# Designing a nanobody against ADP-ribose pyrophosphatase

An aspartate sits between two phenylalanines on a largely hydrophobic sheet of ADP-ribose pyrophosphatase from Cytophagales. This surface is the target for a nanobody binder. Every structure and binding outcome here is computed, and none comes from an experiment.

Target sequence: MEKQVEVTVSAIIFNSKHEVLLCQSSKWNNQWVIPGGHVEYSEKLEDALKREVLEETGLNVRDISIASLQESIDSDSFHQPRHMLFIDYFCNTDEVDVQLNDEADRFEWVD

Starting nanobody: QVQLVESGGGSVQAGGSLRLSCAASGNVSSINRYGWFRQAPGKEREGVAALELLAGITYYADSVKGRFTVSLDNAKNTVYLQMNSLKPEDTALYYCAALELIYLPGTLLKTVKFYWGQGTQVTVSA

In silico complex, binder last:
């Protein structure tokens, strides 16, 4: 199996009240996380962000801008050696109706 | 936990300069981005400048571009905002902020935390 550099996107989503969306699942020890996922082959970064957010939360986002970049190379946190680039975005939504898929059980808008 | 303490505010005449400092302490190695915000009386808080740490990317509000510069002294864990050509409209309480994104061990998932200072007053007289 060939070694690859994995690229992920994640979203810090603000609503009109300037609250941030966090999601929770028992799959991750009930920790509160932001939505995101892998960038697919032939996919632009912002398209990946919109797709992951829509799939996981039902929300459409706008005003996408980079919040942070992170790199992880063969971190002790993984069972296998992995080379990761994490691209984290700020974005806004005008929508209020969150529809979680099966990635998360609960959501909360937090200040 | 991260603590942020602003300093360097004061009164200055229009056209003058000030340099704000934000000393970060605590577990600062996990900070991904620093930012400066301001809030004038009767107005909403607005972002002024920011520095993303991995790539060194800076961001500025249109109203301050070319006049303000954000920078970081890693040795001192101190973020600066150099403010030149100050205008009365720049009068505000200036806040330092930090963004922490922590990925969960062995996963692709992240938590997010924001940290805020208490603010330092900048007053620009005509």

Numbering runs sequentially along each chain, without an antibody scheme. Each step mutates the binder's running best and is compared with it.

## Step 1

What do L99F and T107V do in CDR3?

Prediction: The pair ranks far lower and is dropped. Binder L99 packs against target I12 and F90, while T107 only grazes target F78. The mutant has no reliable pose, so neither mutation can be singled out.

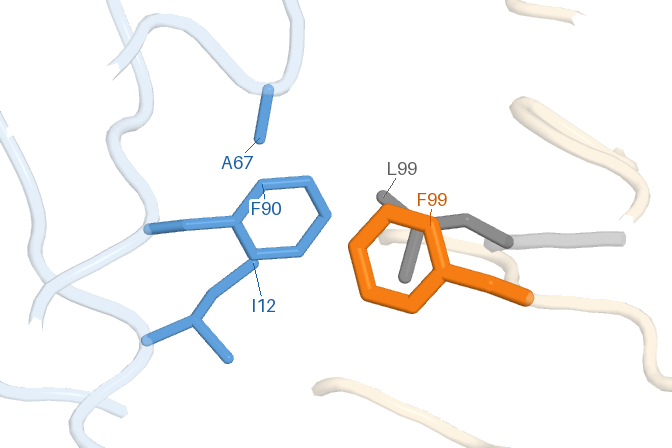
L99F beside target I12, A67 and F90, with the old side chain gray, the new one orange and target residues blue. Each close-up shows one of several predicted models, with close polar atoms joined by dashes; a bond that most other predictions lack is treated as absent in the text.

## Step 2

How does L54F fare in CDR2?

Prediction: Predicted affinity rises, and F54 joins the running best. The ring keeps leucine's contact with target L69 and trades Q70 for E71. It may cover this strand better, though contacts also shift elsewhere.

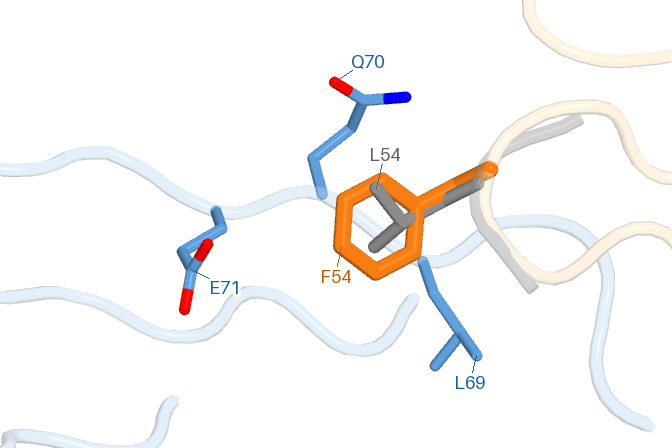
L54F with target L69, Q70 and E71.

## Step 3

What follows from E52N in CDR2 with L108F in CDR3?

Prediction: The design ranks higher, and both mutations carry forward. Binder E52 contacts target S68 and the L69 backbone; N52 instead hydrogen-bonds to S65 and the I66 backbone and packs against F90. Binder 108 keeps target M84 and exchanges F78 and F86 for H38 and R82. A neutral amide may suit this uncharged patch, but either mutation could explain the gain.

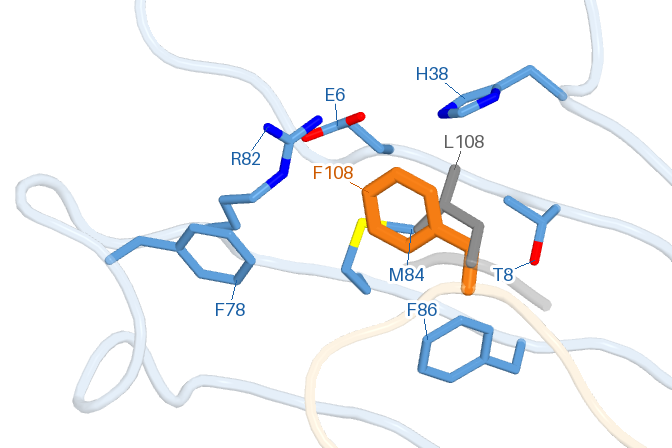
L108F with target H38, F78, R82, M84 and F86.

## Step 4

What happens with L101K in CDR3?

Prediction: Predicted affinity falls sharply, so L101 stays. Leucine packs against target I12 and D88. Lysine gains a D88 salt bridge and a Q70 hydrogen bond but leaves I12, while binder Y103 loses its bonds to target S68 and D88. The new ion pair probably cannot repay burying a charge and losing hydrophobic packing.

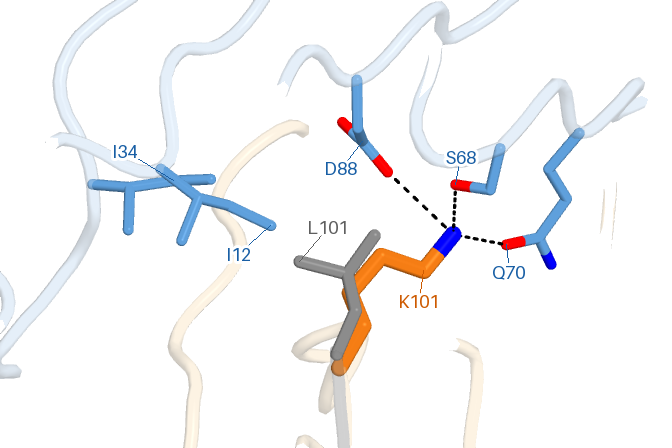
L101K with target I12, Q70 and D88.

## Step 5

Does K110R in CDR3 matter?

Prediction: The rank is essentially unchanged, and K110 stays. Both residues form a salt bridge with target D88, pack against I34 and F86, and bond backbone to backbone with I34. Arginine loses the hydrogen bond to target T8 at no evident cost.

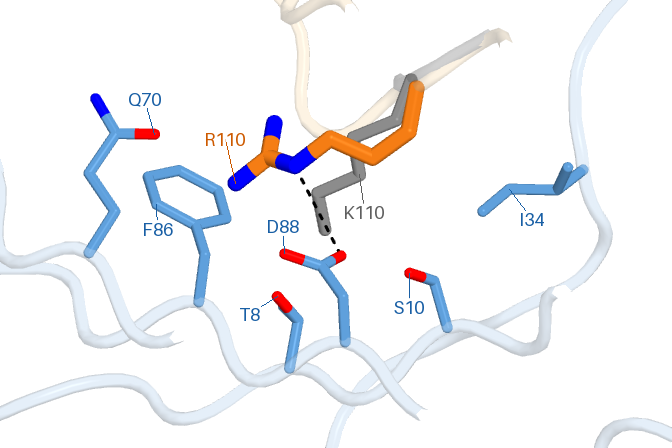
K110R with target T8, I34, F86 and D88.

## Step 6

How do F54W in CDR2 and L99M in CDR3 fare?

Prediction: Together they are predicted to impair binding and are discarded. Binder 54 still lies along target I66 to L69, and 99 still meets target I12, F14 and F90. These unchanged partners do not explain the decline.

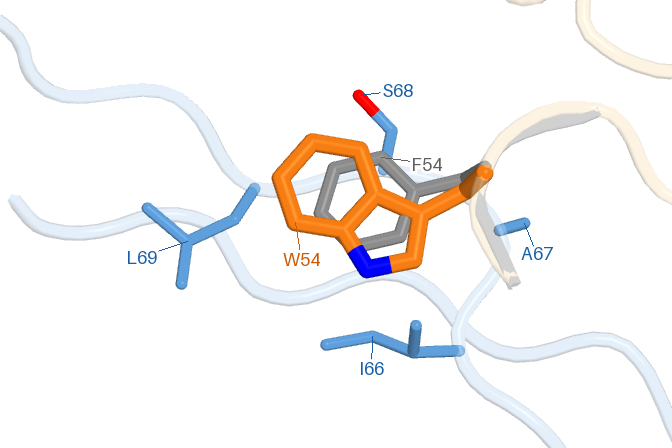
F54W with target I66, A67, S68 and L69.

## Step 7

What comes of pairing F108G with K110R in CDR3?

Prediction: Predicted affinity holds level, and neither is kept. Glycine gives up the ring's packing against target H38, R82 and M84. Binder R110 keeps the target D88 salt bridge and bonds to T8 and S10. Either the ring is dispensable or arginine compensates.

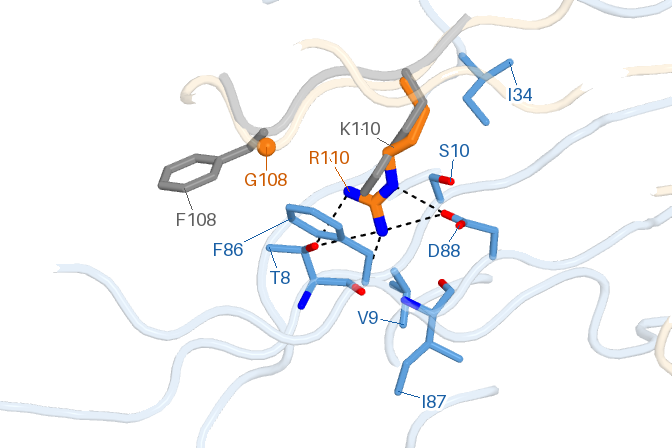
K110R, made with F108G, beside target T8, S10, I34, F86 and D88.

## Step 8

What does the reversion F54L do in CDR2?

Prediction: It ranks about the same, and F54 remains. Leucine covers target I66, A67 and S68 but misses L69. The ring's advantage in step 2 may therefore depend on the surrounding sequence.

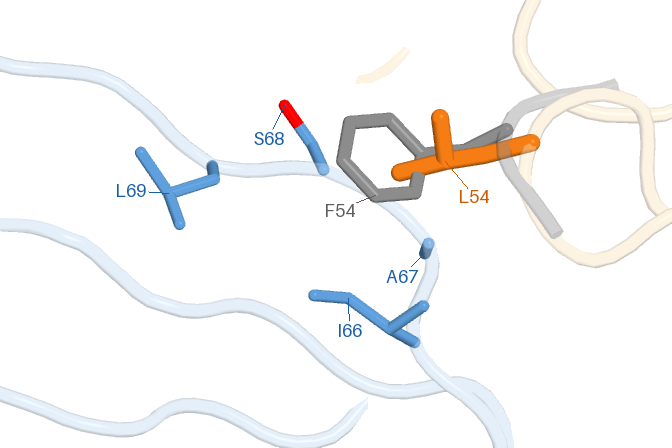
F54L with target I66, A67, S68 and L69.

## Step 9

What is the effect of T111P in CDR3?

Prediction: The mutant ranks far lower and is set aside. Binder T111 hydrogen-bonds to the backbone of target W32, whereas proline only brushes Q31, W32 and V33. Proline has no hydrogen-bond donor and restricts the backbone, and either may hurt here.

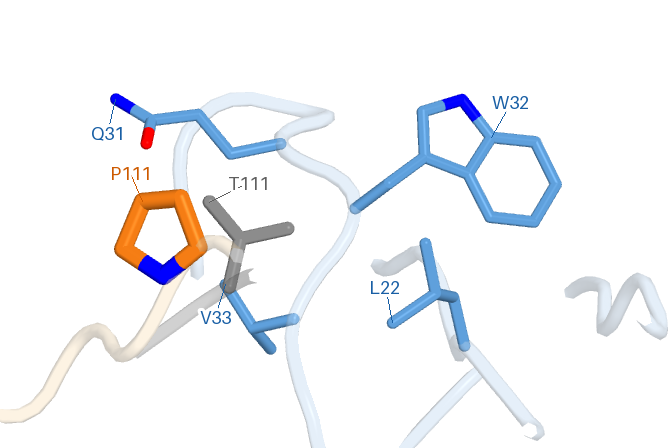
T111P with target Q31, W32 and V33.

## Step 10

How does the binder respond to F54Y in CDR2 with T111I in CDR3?

Prediction: Predicted affinity falls, so both are dropped. Tyrosine retains phenylalanine's partners, target I66 to L69. Isoleucine packs against target V33 but loses the W32 bond, a plausible cause that this pair cannot isolate.

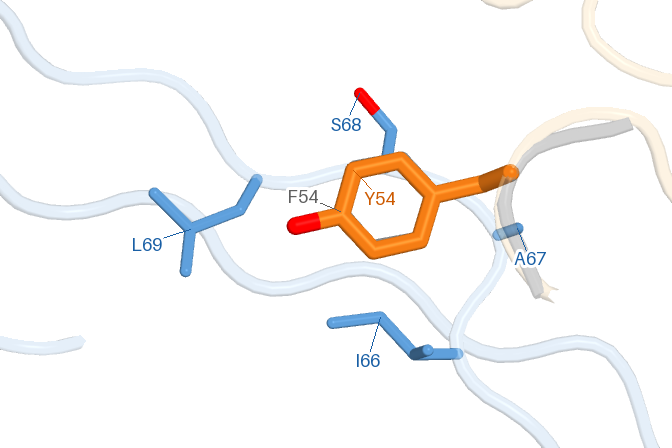
F54Y with target I66, A67, S68 and L69.

## Step 11

What about T111F alone?

Prediction: It ranks lower, and T111 stays. The ring makes only glancing contact with target L22 and W32. Every replacement so far loses the W32 backbone bond, suggesting that threonine's hydroxyl matters more than hydrophobic bulk.

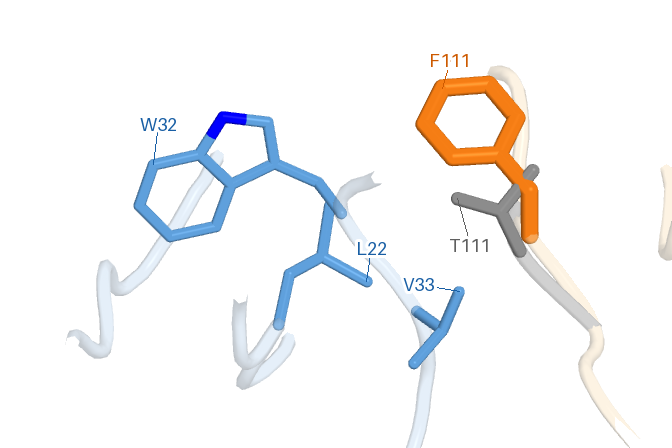
T111F with target L22, W32 and V33.

## Step 12

What do F54Q in CDR2 and K110L in CDR3 do together?

Prediction: The combination is predicted to impair binding and is not kept. Glutamine reaches only target I66 and A67, losing S68 and L69. Leucine retains the target I34 and F86 contacts but loses the D88 salt bridge and T8 bond. Either change could be responsible.

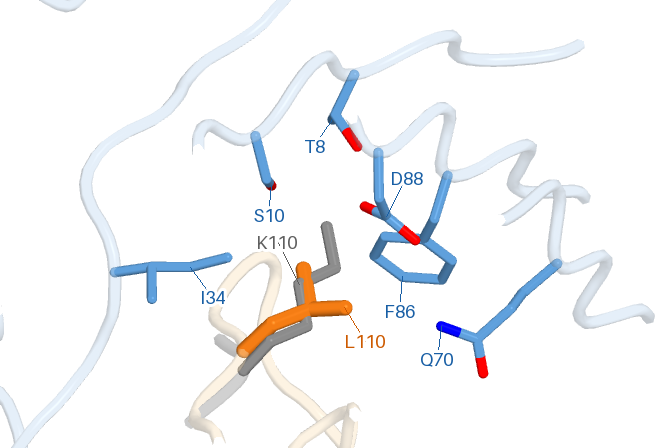
K110L with target T8, I34, F86 and D88.

## Step 13

How does K110P fare alone?

Prediction: The rank barely moves, and K110 remains. Proline packs against target S10 and I34 and preserves the I34 backbone bond, presumably through its carbonyl. The salt bridge to target D88 disappears, so it seems dispensable.

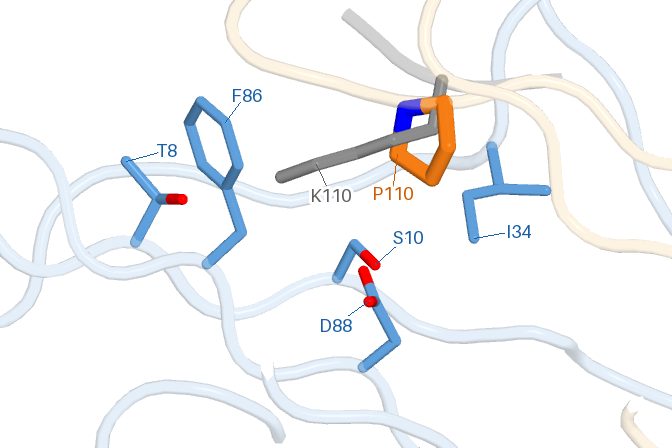
K110P with target S10, I34 and D88.

## Step 14

What does F114R do at the end of CDR3?

Prediction: It is predicted to improve binding and enters the running best. Phenylalanine packs against target V20, V110 and D111. Arginine keeps the D111 contact and adds a hydrogen bond to the target H18 backbone. A long polar side chain may suit this acidic edge, although it forms no salt bridge.

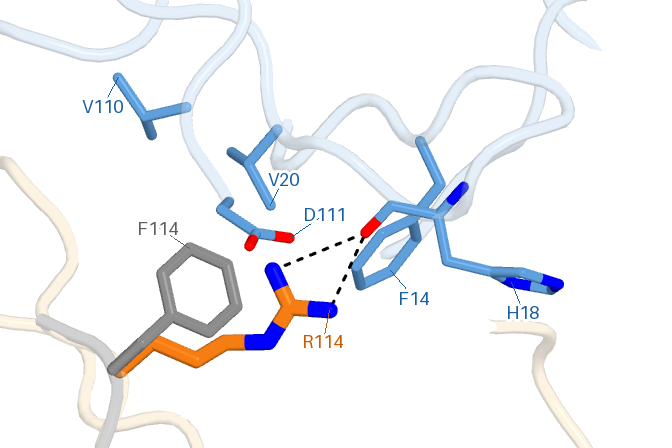
F114R with target H18, V20, V110 and D111.

## Step 15

What changes with K110F in CDR3?

Prediction: Predicted affinity is steady, and lysine stays. The ring packs against target I34, Q70, F86 and D88 and keeps the I34 backbone bond. Extra packing may offset the lost salt bridge and binder Y103's lost hydrogen bonds.

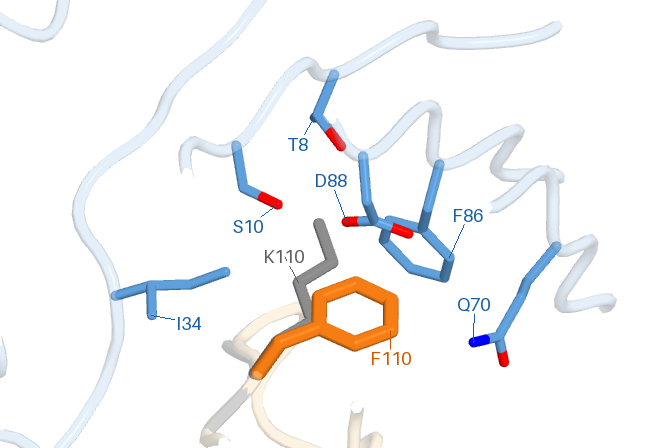
K110F with target I34, Q70, F86 and D88.

## Step 16

What follows from F108L with V112S in CDR3?

Prediction: Predicted affinity falls steeply, and both are discarded. Originally, binder F108 packs against target T8, H38, F78, R82 and M84, and V112 against target I12 and V20. The mutant adopts another pose, with L108 bonding to the target I34 backbone and S112 to H38. Since step 7 tolerates glycine at 108, losing valine's hydrophobic anchor is the likelier, though unisolated, cause.

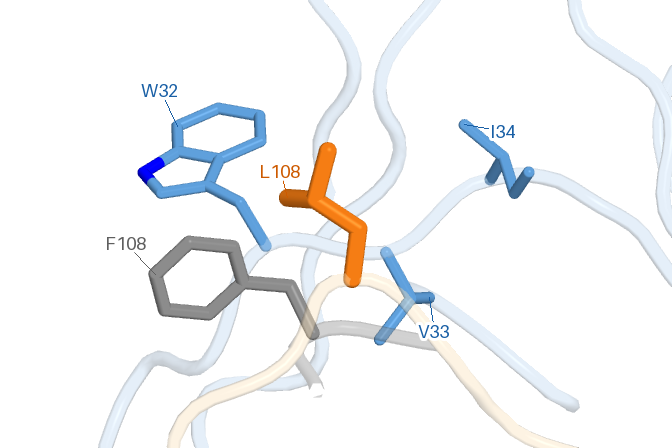
F108L with target W32, V33 and I34, the old binder overlaid on the new pose.

## Step 17

What does Y103M do in CDR3?

Prediction: It ranks about level, and Y103 stays. Methionine keeps the packing against target F86 but loses Q70 and the hydrogen bonds to S68 and D88. Those bonds apparently add little on balance.

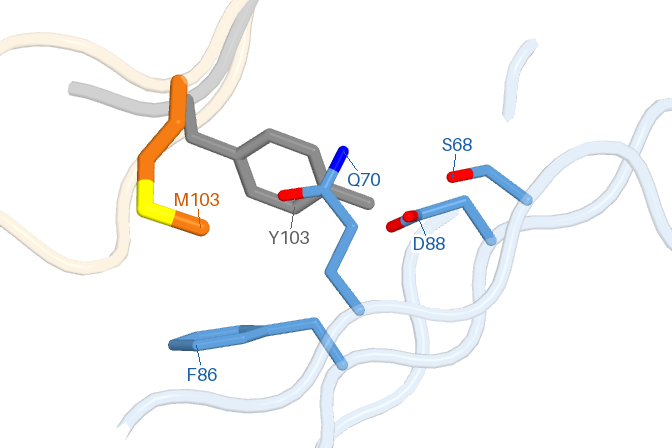
Y103M with target S68, Q70, F86 and D88.

## The resulting design

The overall best comes from step 14 and carries E52N, L54F, L108F and F114R. It ranks far higher than the start, with a confidently predicted interface.

Final nanobody: QVQLVESGGGSVQAGGSLRLSCAASGNVSSINRYGWFRQAPGKEREGVAALNLFAGITYYADSVKGRFTVSLDNAKNTVYLQMNSLKPEDTALYYCAALELIYLPGTFLKTVKRYWGQGTQVTVSA

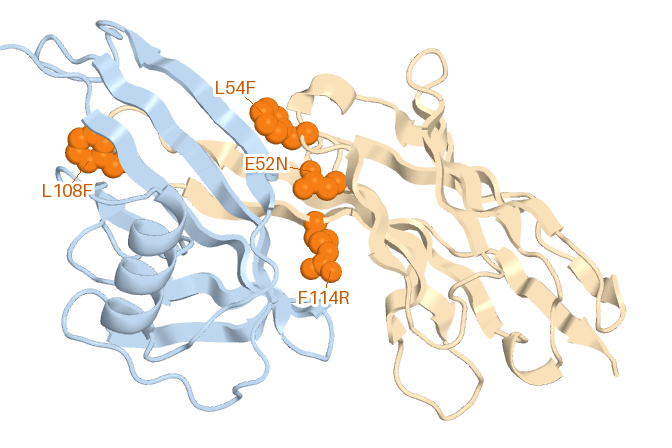
The final complex, with the target pale blue, the binder pale orange and mutated side chains as orange spheres.

## What this target wants

The predictions favor a hydrophobic CDR3 core, with binder L99, L101 and V112 around target I12, although only L101 is tested alone. Beside it, they favor T111 bonding to the target W32 backbone. Binder 110 keeps its backbone bond to target I34 across varied side chains and does not need a charge. Binder 103 accepts tyrosine or methionine against target F86.

At the margins, the predictions favor arginine at binder 114 near target H18 and D111, and phenylalanine or leucine at 54 along target I66 to L69. N52 and F108 are favored as a pair, with the need for that ring uncertain.

They argue against lysine at 101, even with a salt bridge to target D88, and against proline or hydrophobic bulk at 111. Evidence from paired mutations also cautions against replacing L99, making 112 polar, or putting tryptophan, tyrosine or glutamine at 54.